The binder covered a surface of bacterial ribosomal protein bS16 centred on a helix, flanked by the protein's N-terminus and a strand on one side and by a charged helix on the other. It was an antibody Fv with a heavy chain (HC) and a light chain (LC).

Target: MSVKIRFKRMGMPKQPYYRLVAIDSRSARDAQELETLGDYNPRDKNRTLNNLKQERVKYWLSCGAQPSETVRELLAGSGVFSEPKPQTSDKSSQKTA

Starting design: VH: QVQLQQPGAEVVKPGASVRLSCKASGYTFTNYAINWVKQRPGQGLEWIGNIIIHFGIVNHNEKFKSKATLTADTSSSTAYMQLSSLTSDDSAVYYCARVDISLLAFAYWGQGTTLTVSS VL: DVQMTQSPASLSVSVGETVTITCRASENIYKELAWYQQKQGKSPQLLVYAASNLDAGVPSRFSGSGSGTQYSLKINSLQSEDFGSYYCQHNRRVLRTFGSGTKLEIK

Structure prediction before any mutation:
Amino acid sequence: MSVKIRFKRMGMPKQPYYRLVAIDSRSARDAQELETLGDYNPRDKNRTLNNLKQERVKYWLSCGAQPSETVRELLAGSGVFSEPKPQTSDKSSQKTA
Amino acid sequence: QVQLQQPGAEVVKPGASVRLSCKASGYTFTNYAINWVKQRPGQGLEWIGNIIIHFGIVNHNEKFKSKATLTADTSSSTAYMQLSSLTSDDSAVYYCARVDISLLAFAYWGQGTTLTVSS
Amino acid sequence: DVQMTQSPASLSVSVGETVTITCRASENIYKELAWYQQKQGKSPQLLVYAASNLDAGVPSRFSGSGSGTQYSLKINSLQSEDFGSYYCQHNRRVLRTFGSGTKLEIK
């Protein structure tokens, strides 16, 4: 029903490589993704996302995009869910009535 | 300053359609989804759906899928919700809202449009 | 779909009292929960995001807590401006369900 944040398999047989993508859940499996968000090499023992576009991941999350469980774990390890500093008061003060 | 501007009231007849507007300012309109929320008198909040404006992707609460049509006009920075086949159950305040990306919560709300469906 | 069960539906209290409002989710929402205040005739205003973080400008007498399926909003030493309605809302799924609300009234 909505956008997913998932891995798209790339690379050669027996040497898998993944692209992290935002993709419309109604699209065909090999359809063009909406946006590329990073890369993942499953052979990397540190289990880290490479070239991660953290602000774009947050954008898609704000739209209601649903990460797969594996992607959510890796995003948590990357610090995407780290809390911002509490210094955004200007926008909040204009909304209080 | 992020602002979402909505007309205060609309009065329409049963069976008609209405198009509610939400004009955005203070940010790049296409960079954020616009969400719509219904509140019947004396009742709680119901999420209707959103439009991911840059990509033209619409998500609905299934309850409202046939009732509400979500669109946006990027040239005027305005999101629209059309409600069809109006009945008295559609009489409510309708809000537009935007998520703050850092908070992943609805930090910005329009003032709401009070829709009255009356014979 | 994630369903949110909010309690109590209403609460009659005096200025200076401490209030606790609860929300139960139908599944684990991993602290992806917000709290909103709505004063009569006004739009909802964000109070708490990510279960426990106060939005900027929110008084420290408000606090959010919880994990898993159980979440609470606590208002210490209630002030006259705190009367109104309170809603929880999850951000776990695309279908963002609100709790049914808690109306906080002056006693």

Numbering is sequential along each chain, and residues without an HC or LC label belong to the target. All structures and binding effects were computed rather than measured, and could be mistaken.

At the start, HC loops lay against L34 and the helical stretch from K58 to C63, while the LC reached E69 and R72. Each mutant was built on the incumbent, the best design so far, and compared with it.

## Mutant 1

The substitutions were HC N31->H, HC N50->D and HC I57->L. HC N31 had grazed Y59, HC N50 had hydrogen-bonded to the C63 backbone, and HC I57 had packed on L34. Predicted binding trailed far behind that of the incumbent, the starting design. No reliable pose emerged. Aspartate cannot donate a hydrogen bond as asparagine does, which made HC D50 a plausible but unproven culprit.

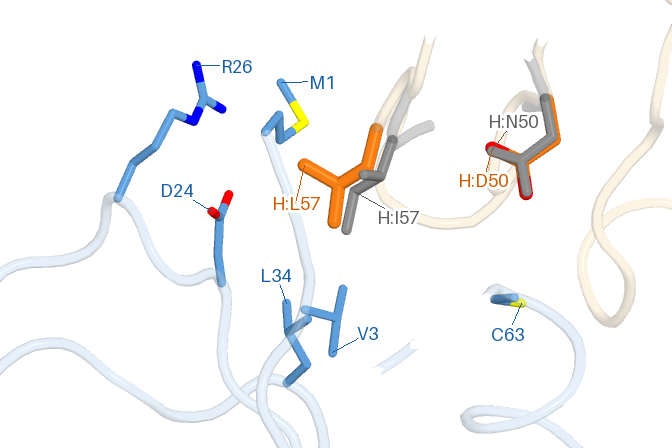
HC I57->L and HC N50->D near target V3, L34 and C63, with old side chains gray, new ones orange and target residues blue. Each close-up shows one of several predicted models, with close polar atoms joined by dashes; some don't hold up in repeat predictions, and the text doesn't count them.

## Mutant 2

HC I52->L altered a residue that packed on W60 and C63. With it came HC Y108->I, which had no steady contact, and LC Y30->W, which had brushed R72. For this binder, the set was predicted to hinder binding. Leucine still packed on W60 and C63, while LC W30 made no lasting contact. Leucine's different branching may have fitted less well, but the contacts offered no clear explanation.

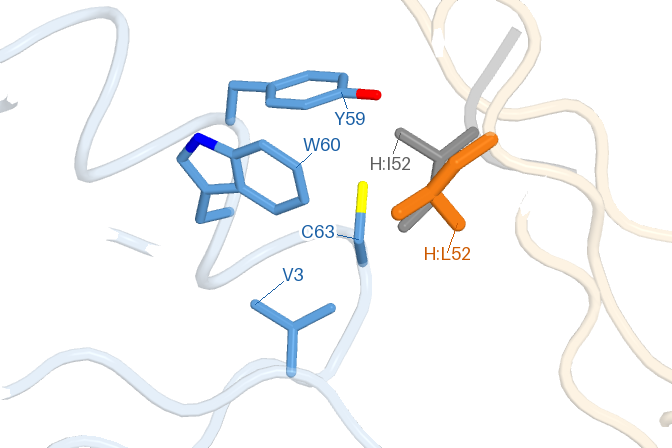
HC I52->L beside target V3, Y59, W60 and C63.

## Mutant 3

Consider HC I52->S, LC Y49->F and LC N53->E. HC I52 had rested on W60 and C63, LC Y49 had skimmed P84, and LC N53 had hydrogen-bonded to E83. The combination badly hurt predicted binding, and no pose could be trusted. Serine probably left a hydrophobic gap, and the new glutamate may have repelled E83.

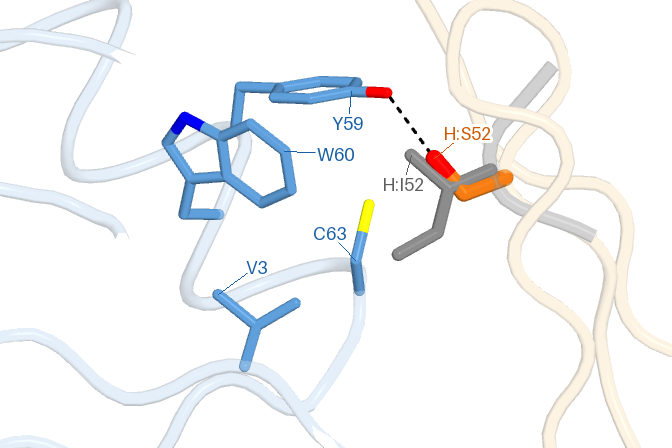
HC I52->S with target V3, Y59, W60 and C63.

## Mutant 4

HC H54->E replaced a histidine in light contact with Y59, and LC V94->L a valine packed on S2 and G64. Modelled binding surpassed that of the incumbent, and both substitutions were carried forward. HC E54 formed a salt bridge with R56, and both hydrogen-bonded to and packed on Y59. LC L94 kept valine's partners. Charge pairing or leucine's extra bulk could have helped, but neither was tested alone.

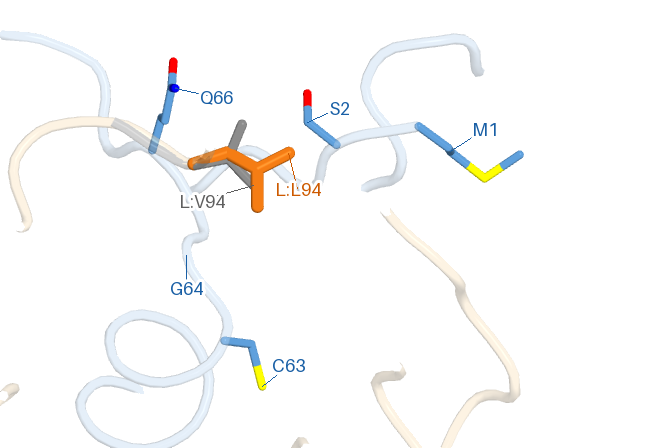
LC V94->L among target M1, S2, C63, G64 and Q66.

## Mutant 5

HC N50->E and LC R96->K changed residues that hydrogen-bonded to the backbones of C63 and S62, respectively. Together they were predicted to hinder binding. HC E50 merely packed on C63, LC K96 hardly reached the target, and the pose shifted, taking LC L94 off G64. Carbonyls at a helix's end welcome hydrogen-bond donors, so an acid probably suited this spot poorly.

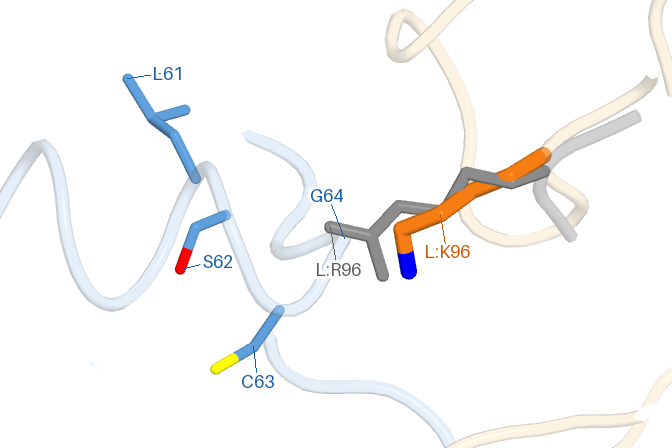
LC R96->K beside target L61, S62, C63 and G64.

## Mutant 6

Next came HC E54->Y, HC D100->K and LC R92->I. HC E54 had engaged R56 and Y59, HC D100 had no steady partner, and LC R92 had paired with E69 while packing on R72. Predicted binding suffered greatly. The pose shifted, HC Y54 only grazed Y59, LC I92 only grazed R72, and HC K100 found no partner. Losing salt bridges on both flanks at once may have been too costly.

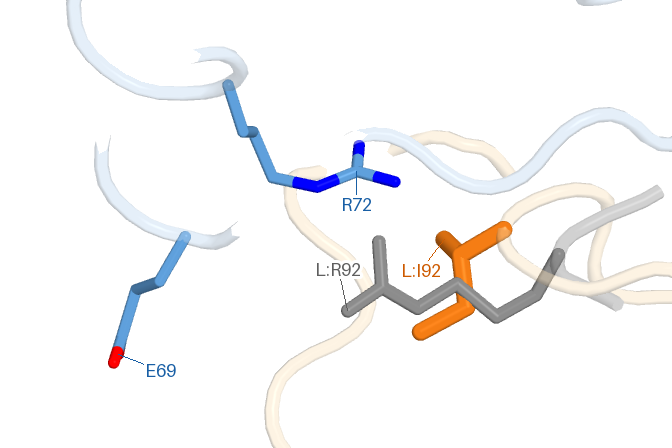
LC R92->I next to target E69 and R72.

## Mutant 7

This mutant combined HC Y32->H, HC F55->Y and LC R96->W. HC Y32 had brushed Y59, HC F55 had packed on L34 and W60, and LC R96 had hydrogen-bonded to the S62 backbone. Computed binding exceeded the incumbent's, and all three were carried forward.

HC Y55 kept the ring's packing and added a hydrogen bond to the L34 backbone, while HC H32 still just brushed Y59. LC W96 gave up the S62 bond and lay on G64, whose lack of a side chain leaves room for a flat ring. The pose shifted, so that LC L94 moved from G64 to Q66 and LC R92 and LC R93 made backbone hydrogen bonds to Q66. The gain probably came from this new fit, though no single substitution could be credited.

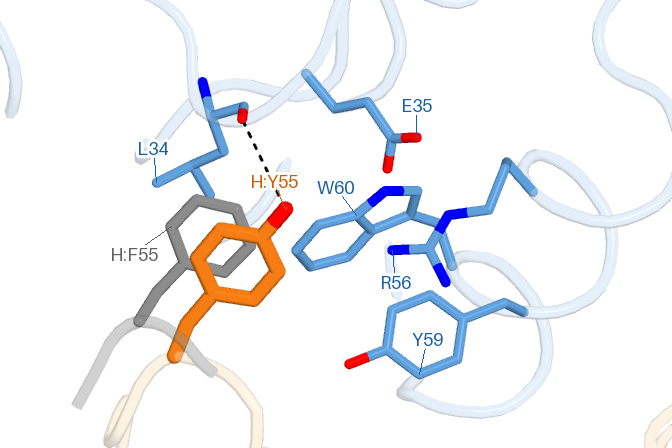
HC F55->Y with target L34, E35, R56, Y59 and W60.

## Mutant 8

LC K31->R and LC D55->H changed residues with no steady target contact. For this binder, the pair was predicted to be binding-neutral, so the incumbent stayed. Neither new side chain engaged the target, which likely explained the indifference.

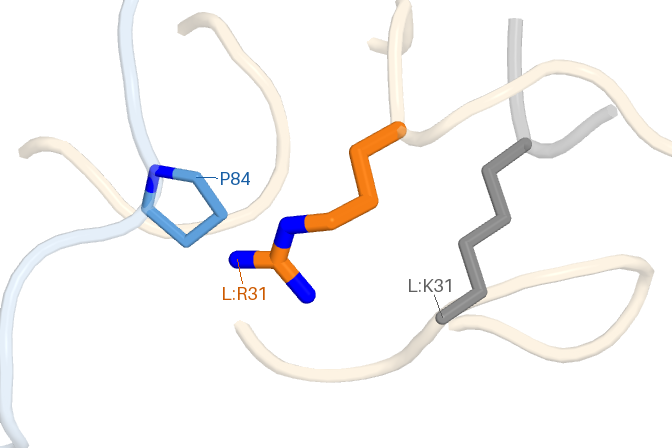
LC K31->R shown with target P84.

## Mutant 9

Take HC S102->D, LC K31->R and LC R92->K. HC S102 had skimmed P84, LC K31 had no partner, and LC R92 had contacted Q66, E69 and R72. Predicted binding was essentially unchanged. In a shifted pose, LC K92 lost the Q66 and E69 bonds but stayed near the like-charged R72, and LC L94 left Q66. HC D102 gained a salt bridge with K58, though close to the acidic E55. Gains and losses may have cancelled.

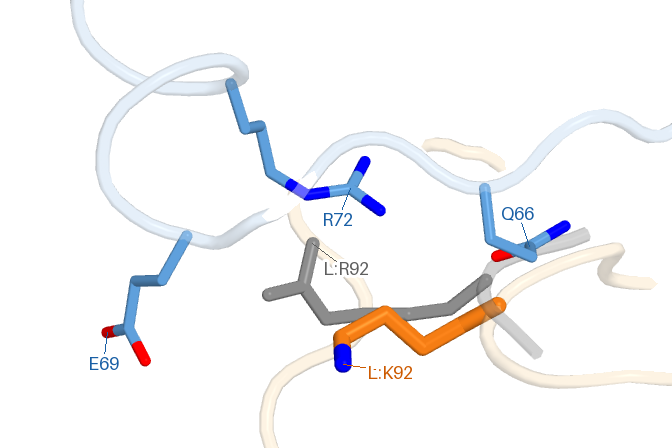
LC R92->K near target Q66, E69 and R72.

## Mutant 10

HC N50->P and HC E54->P replaced the partners of the C63 backbone and of R56 and Y59, while LC N53->Q changed a residue now only brushing E83. Modelled binding fell far short of the incumbent's. All three new residues made only glancing contact, and the pose shifted, breaking the bond from LC R93 to Q66. Proline offers no hydrogen-bond donor and restricts the backbone, so it may also have distorted CDR-H2.

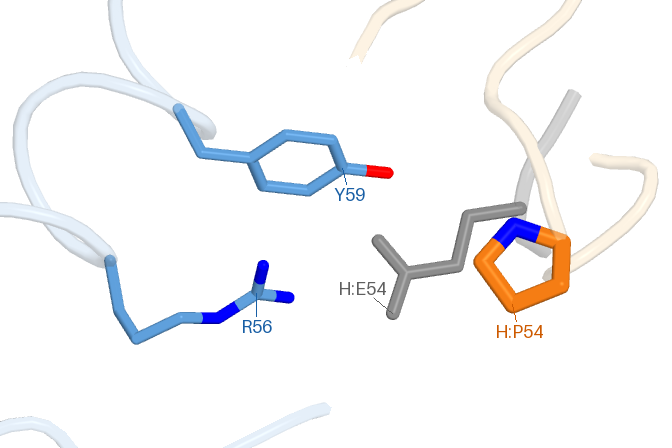
HC E54->P beside target R56 and Y59.

## Mutant 11

HC I101->R replaced a residue packed on K58, Y59 and S62, and LC N53->T one that grazed E83. The pair was predicted to hinder binding severely. The binder took a different pose, with HC R101 packing on G64 and hydrogen-bonding to its backbone, and LC T53 out of contact. A long, charged side chain probably could not use isoleucine's nonpolar seat beside K58.

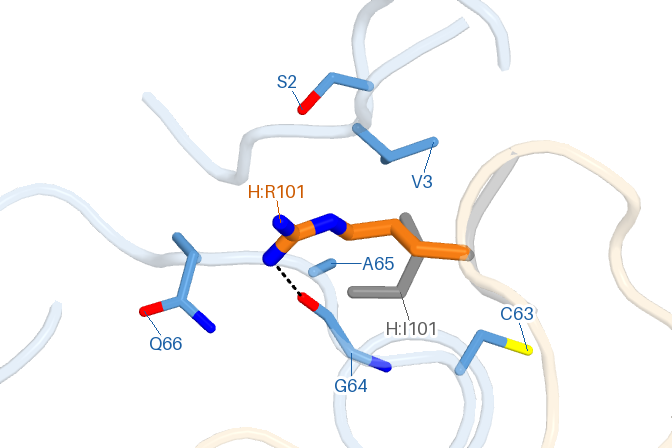
HC I101->R near target S2, V3, G64 and Q66, with the old binder laid onto the new pose.

## Mutant 12

Now consider HC E54->F, at the contact with R56 and Y59, again with LC N53->T at the edge near E83. Predicted binding hardly moved. HC F54 lost the salt bridge and LC R92 its Q66 bond, but HC Y55 gained packing on Y59, and LC T53 packed on and hydrogen-bonded to E83. These may have compensated. The tolerance of threonine here also pointed to HC R101 as the trouble in mutant 11.

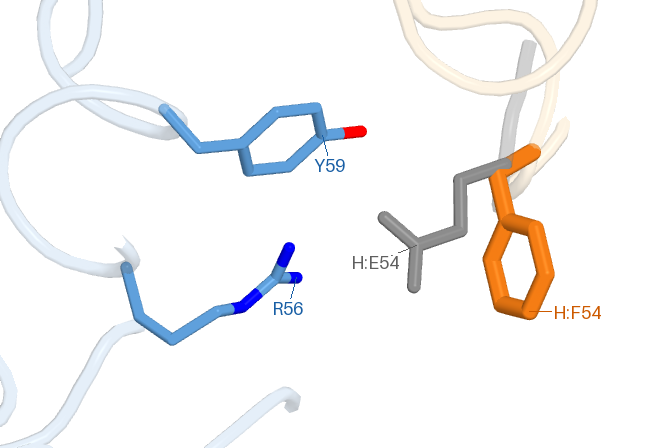
HC E54->F beside target R56 and Y59.

## Mutant 13

HC D100->Y changed a residue without steady contact, and HC I101->Q its neighbour on K58, Y59 and S62. Computed binding lagged far behind the incumbent's. The pose again differed, with HC Q101 packing on S2 and V3 and bonding to the V3 and G64 backbones, while HC Y100 had no partner. This suggested that isoleucine anchored the original pose, although losing HC D100 could have contributed.

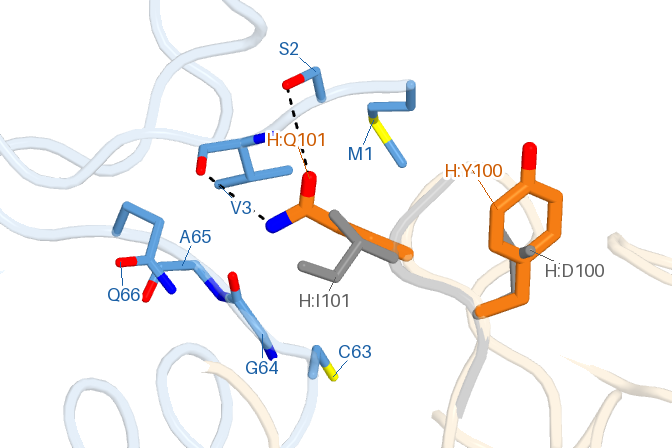
HC I101->Q and HC D100->Y near target S2, V3 and G64, with the old binder laid onto the new pose.

## Mutant 14

The substitutions were HC E54->I, HC Y55->R and HC N59->R. The old residues had held R56 and Y59, L34 and W60, and M1 and S2, respectively. This set was predicted to hinder binding. HC I54 only brushed Y59, HC R55 kept L34 but lost W60, and HC R59 moved to C63 and G64. LC R92 also lost its Q66 bond. Since mutant 12 had tolerated losing the glutamate, the lost contacts with W60 and the N-terminus were likelier causes.

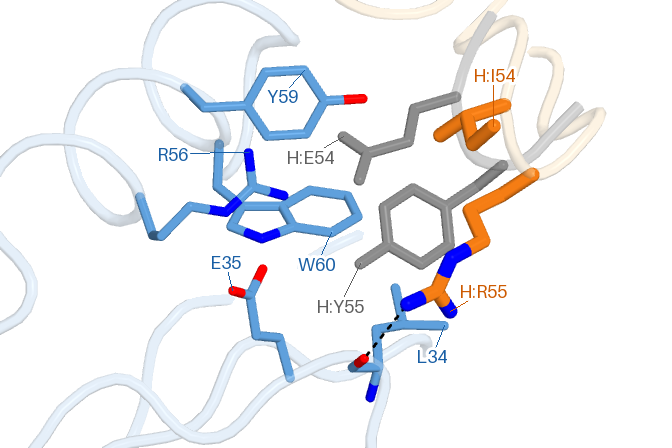
HC Y55->R and HC E54->I with target L34, R56, Y59 and W60.

## Mutant 15

Turn to HC A107->V and HC Y108->F, both without steady contact, and LC Y49->D, a framework position that skimmed P84. They left predicted binding about where it was. None of the new residues held the target, so little was apparently at stake.

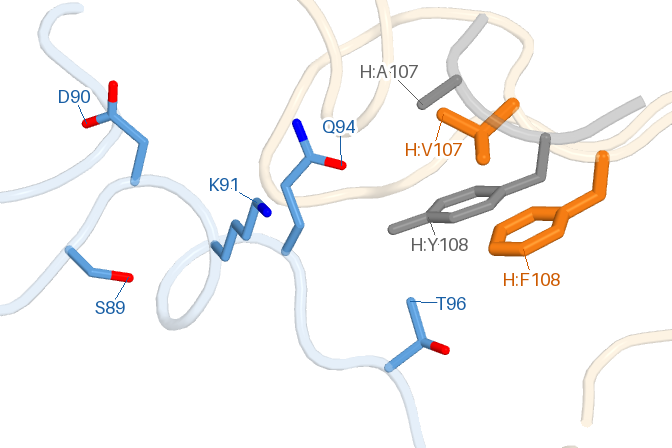
HC Y108->F and HC A107->V shown with target S89, D90, K91, Q94 and T96.

## Mutant 16

HC T30->R, HC L103->I and LC Y30->H changed residues that lightly touched Y59, P84 and E69, respectively. Modelled binding resembled that of the incumbent. Those glancing contacts vanished, as did the bond from LC R92 to Q66, suggesting that none carried much weight.

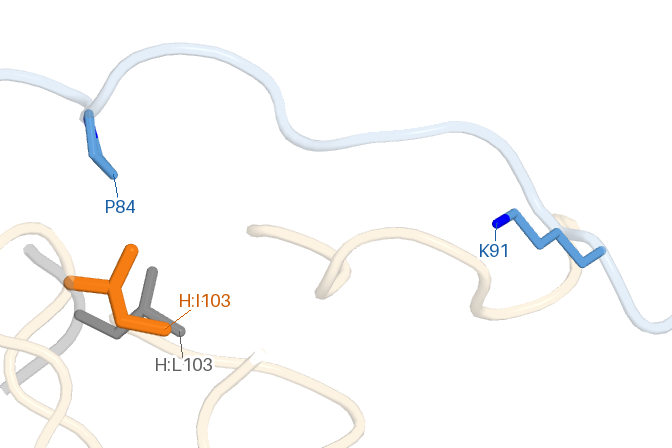
HC L103->I shown with target P84 and K91.

## Mutant 17

HC N31->D altered a residue grazing Y59, while HC Y108->F and LC A56->F altered residues with no steady partner. The trio was predicted to be binding-neutral. HC D31 still grazed Y59, HC F108 and HC Q1 packed on Q94, and LC F56 brushed K91. LC N53 and LC W96 gained packing on E83 and S62. The extra contacts brought no evident benefit, perhaps because the target's polar C-terminal tail was flexible.

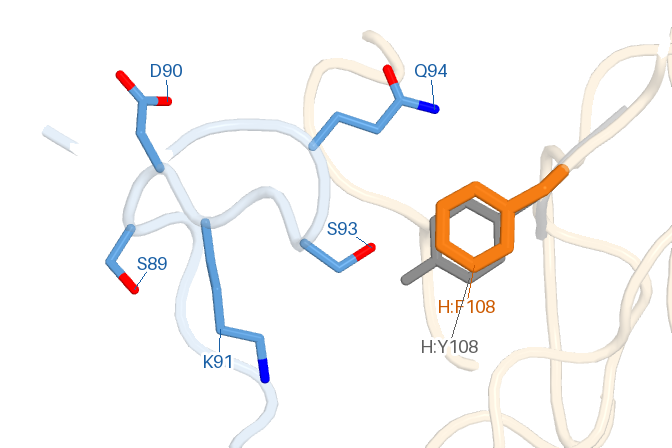
HC Y108->F near target S89, D90, K91, S93 and Q94.

## Mutant 18

Consider HC E54->H, restoring the original residue at the contact with R56 and Y59, and LC R93->N, where the backbone had bonded to Q66. Predicted binding stayed about level. Both new residues made only faint contact, but HC Y55 picked up Y59 and LC R92 made a backbone hydrogen bond to R72. Neighbours again seemed able to cover for the missing salt bridge.

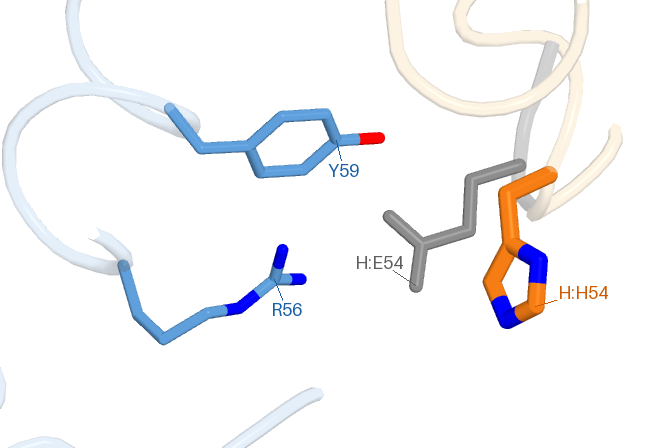
HC E54->H beside target R56 and Y59.

## What the predictions favored

The best design was mutant 7, which had a confidently modelled interface and was predicted to bind better than the start. It carried HC Y32->H, HC H54->E, HC F55->Y, LC V94->L and LC R96->W.

Final design: VH: QVQLQQPGAEVVKPGASVRLSCKASGYTFTNHAINWVKQRPGQGLEWIGNIIIEYGIVNHNEKFKSKATLTADTSSSTAYMQLSSLTSDDSAVYYCARVDISLLAFAYWGQGTTLTVSS VL: DVQMTQSPASLSVSVGETVTITCRASENIYKELAWYQQKQGKSPQLLVYAASNLDAGVPSRFSGSGSGTQYSLKINSLQSEDFGSYYCQHNRRLLWTFGSGTKLEIK

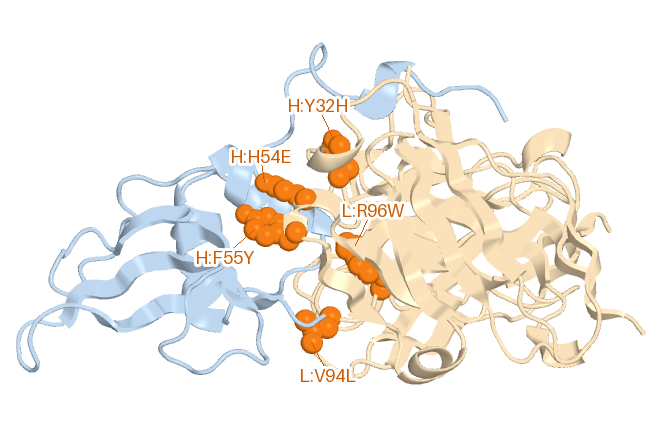
The final complex, with the target pale blue, the binder pale orange and side chains that differ from the start as orange spheres.

The predictions favored nonpolar packing on the central helix, with isoleucine at HC 52 against W60 and C63, isoleucine at HC 101 against K58, Y59 and S62, and HC V99 and HC L104 alongside. They favored a tyrosine at HC 55, spanning L34 and W60, and neutral amides at HC 50 and HC 59 for the C63 backbone and S2. Leucine at LC 94 and tryptophan at LC 96 suited the loop at G64 and Q66.

Around the rim, LC E32 paired with R72, LC R92 with E69 and HC E54 with R56, though the last two could each be exchanged when other contacts appeared. Changes facing P84 or the tail brought no predicted gain. With the caveat that substitutions always came in groups, the predictions argued against acids or proline at HC 50, leucine or serine at HC 52, polar side chains at HC 101, and arginines at HC 55 and HC 59 together.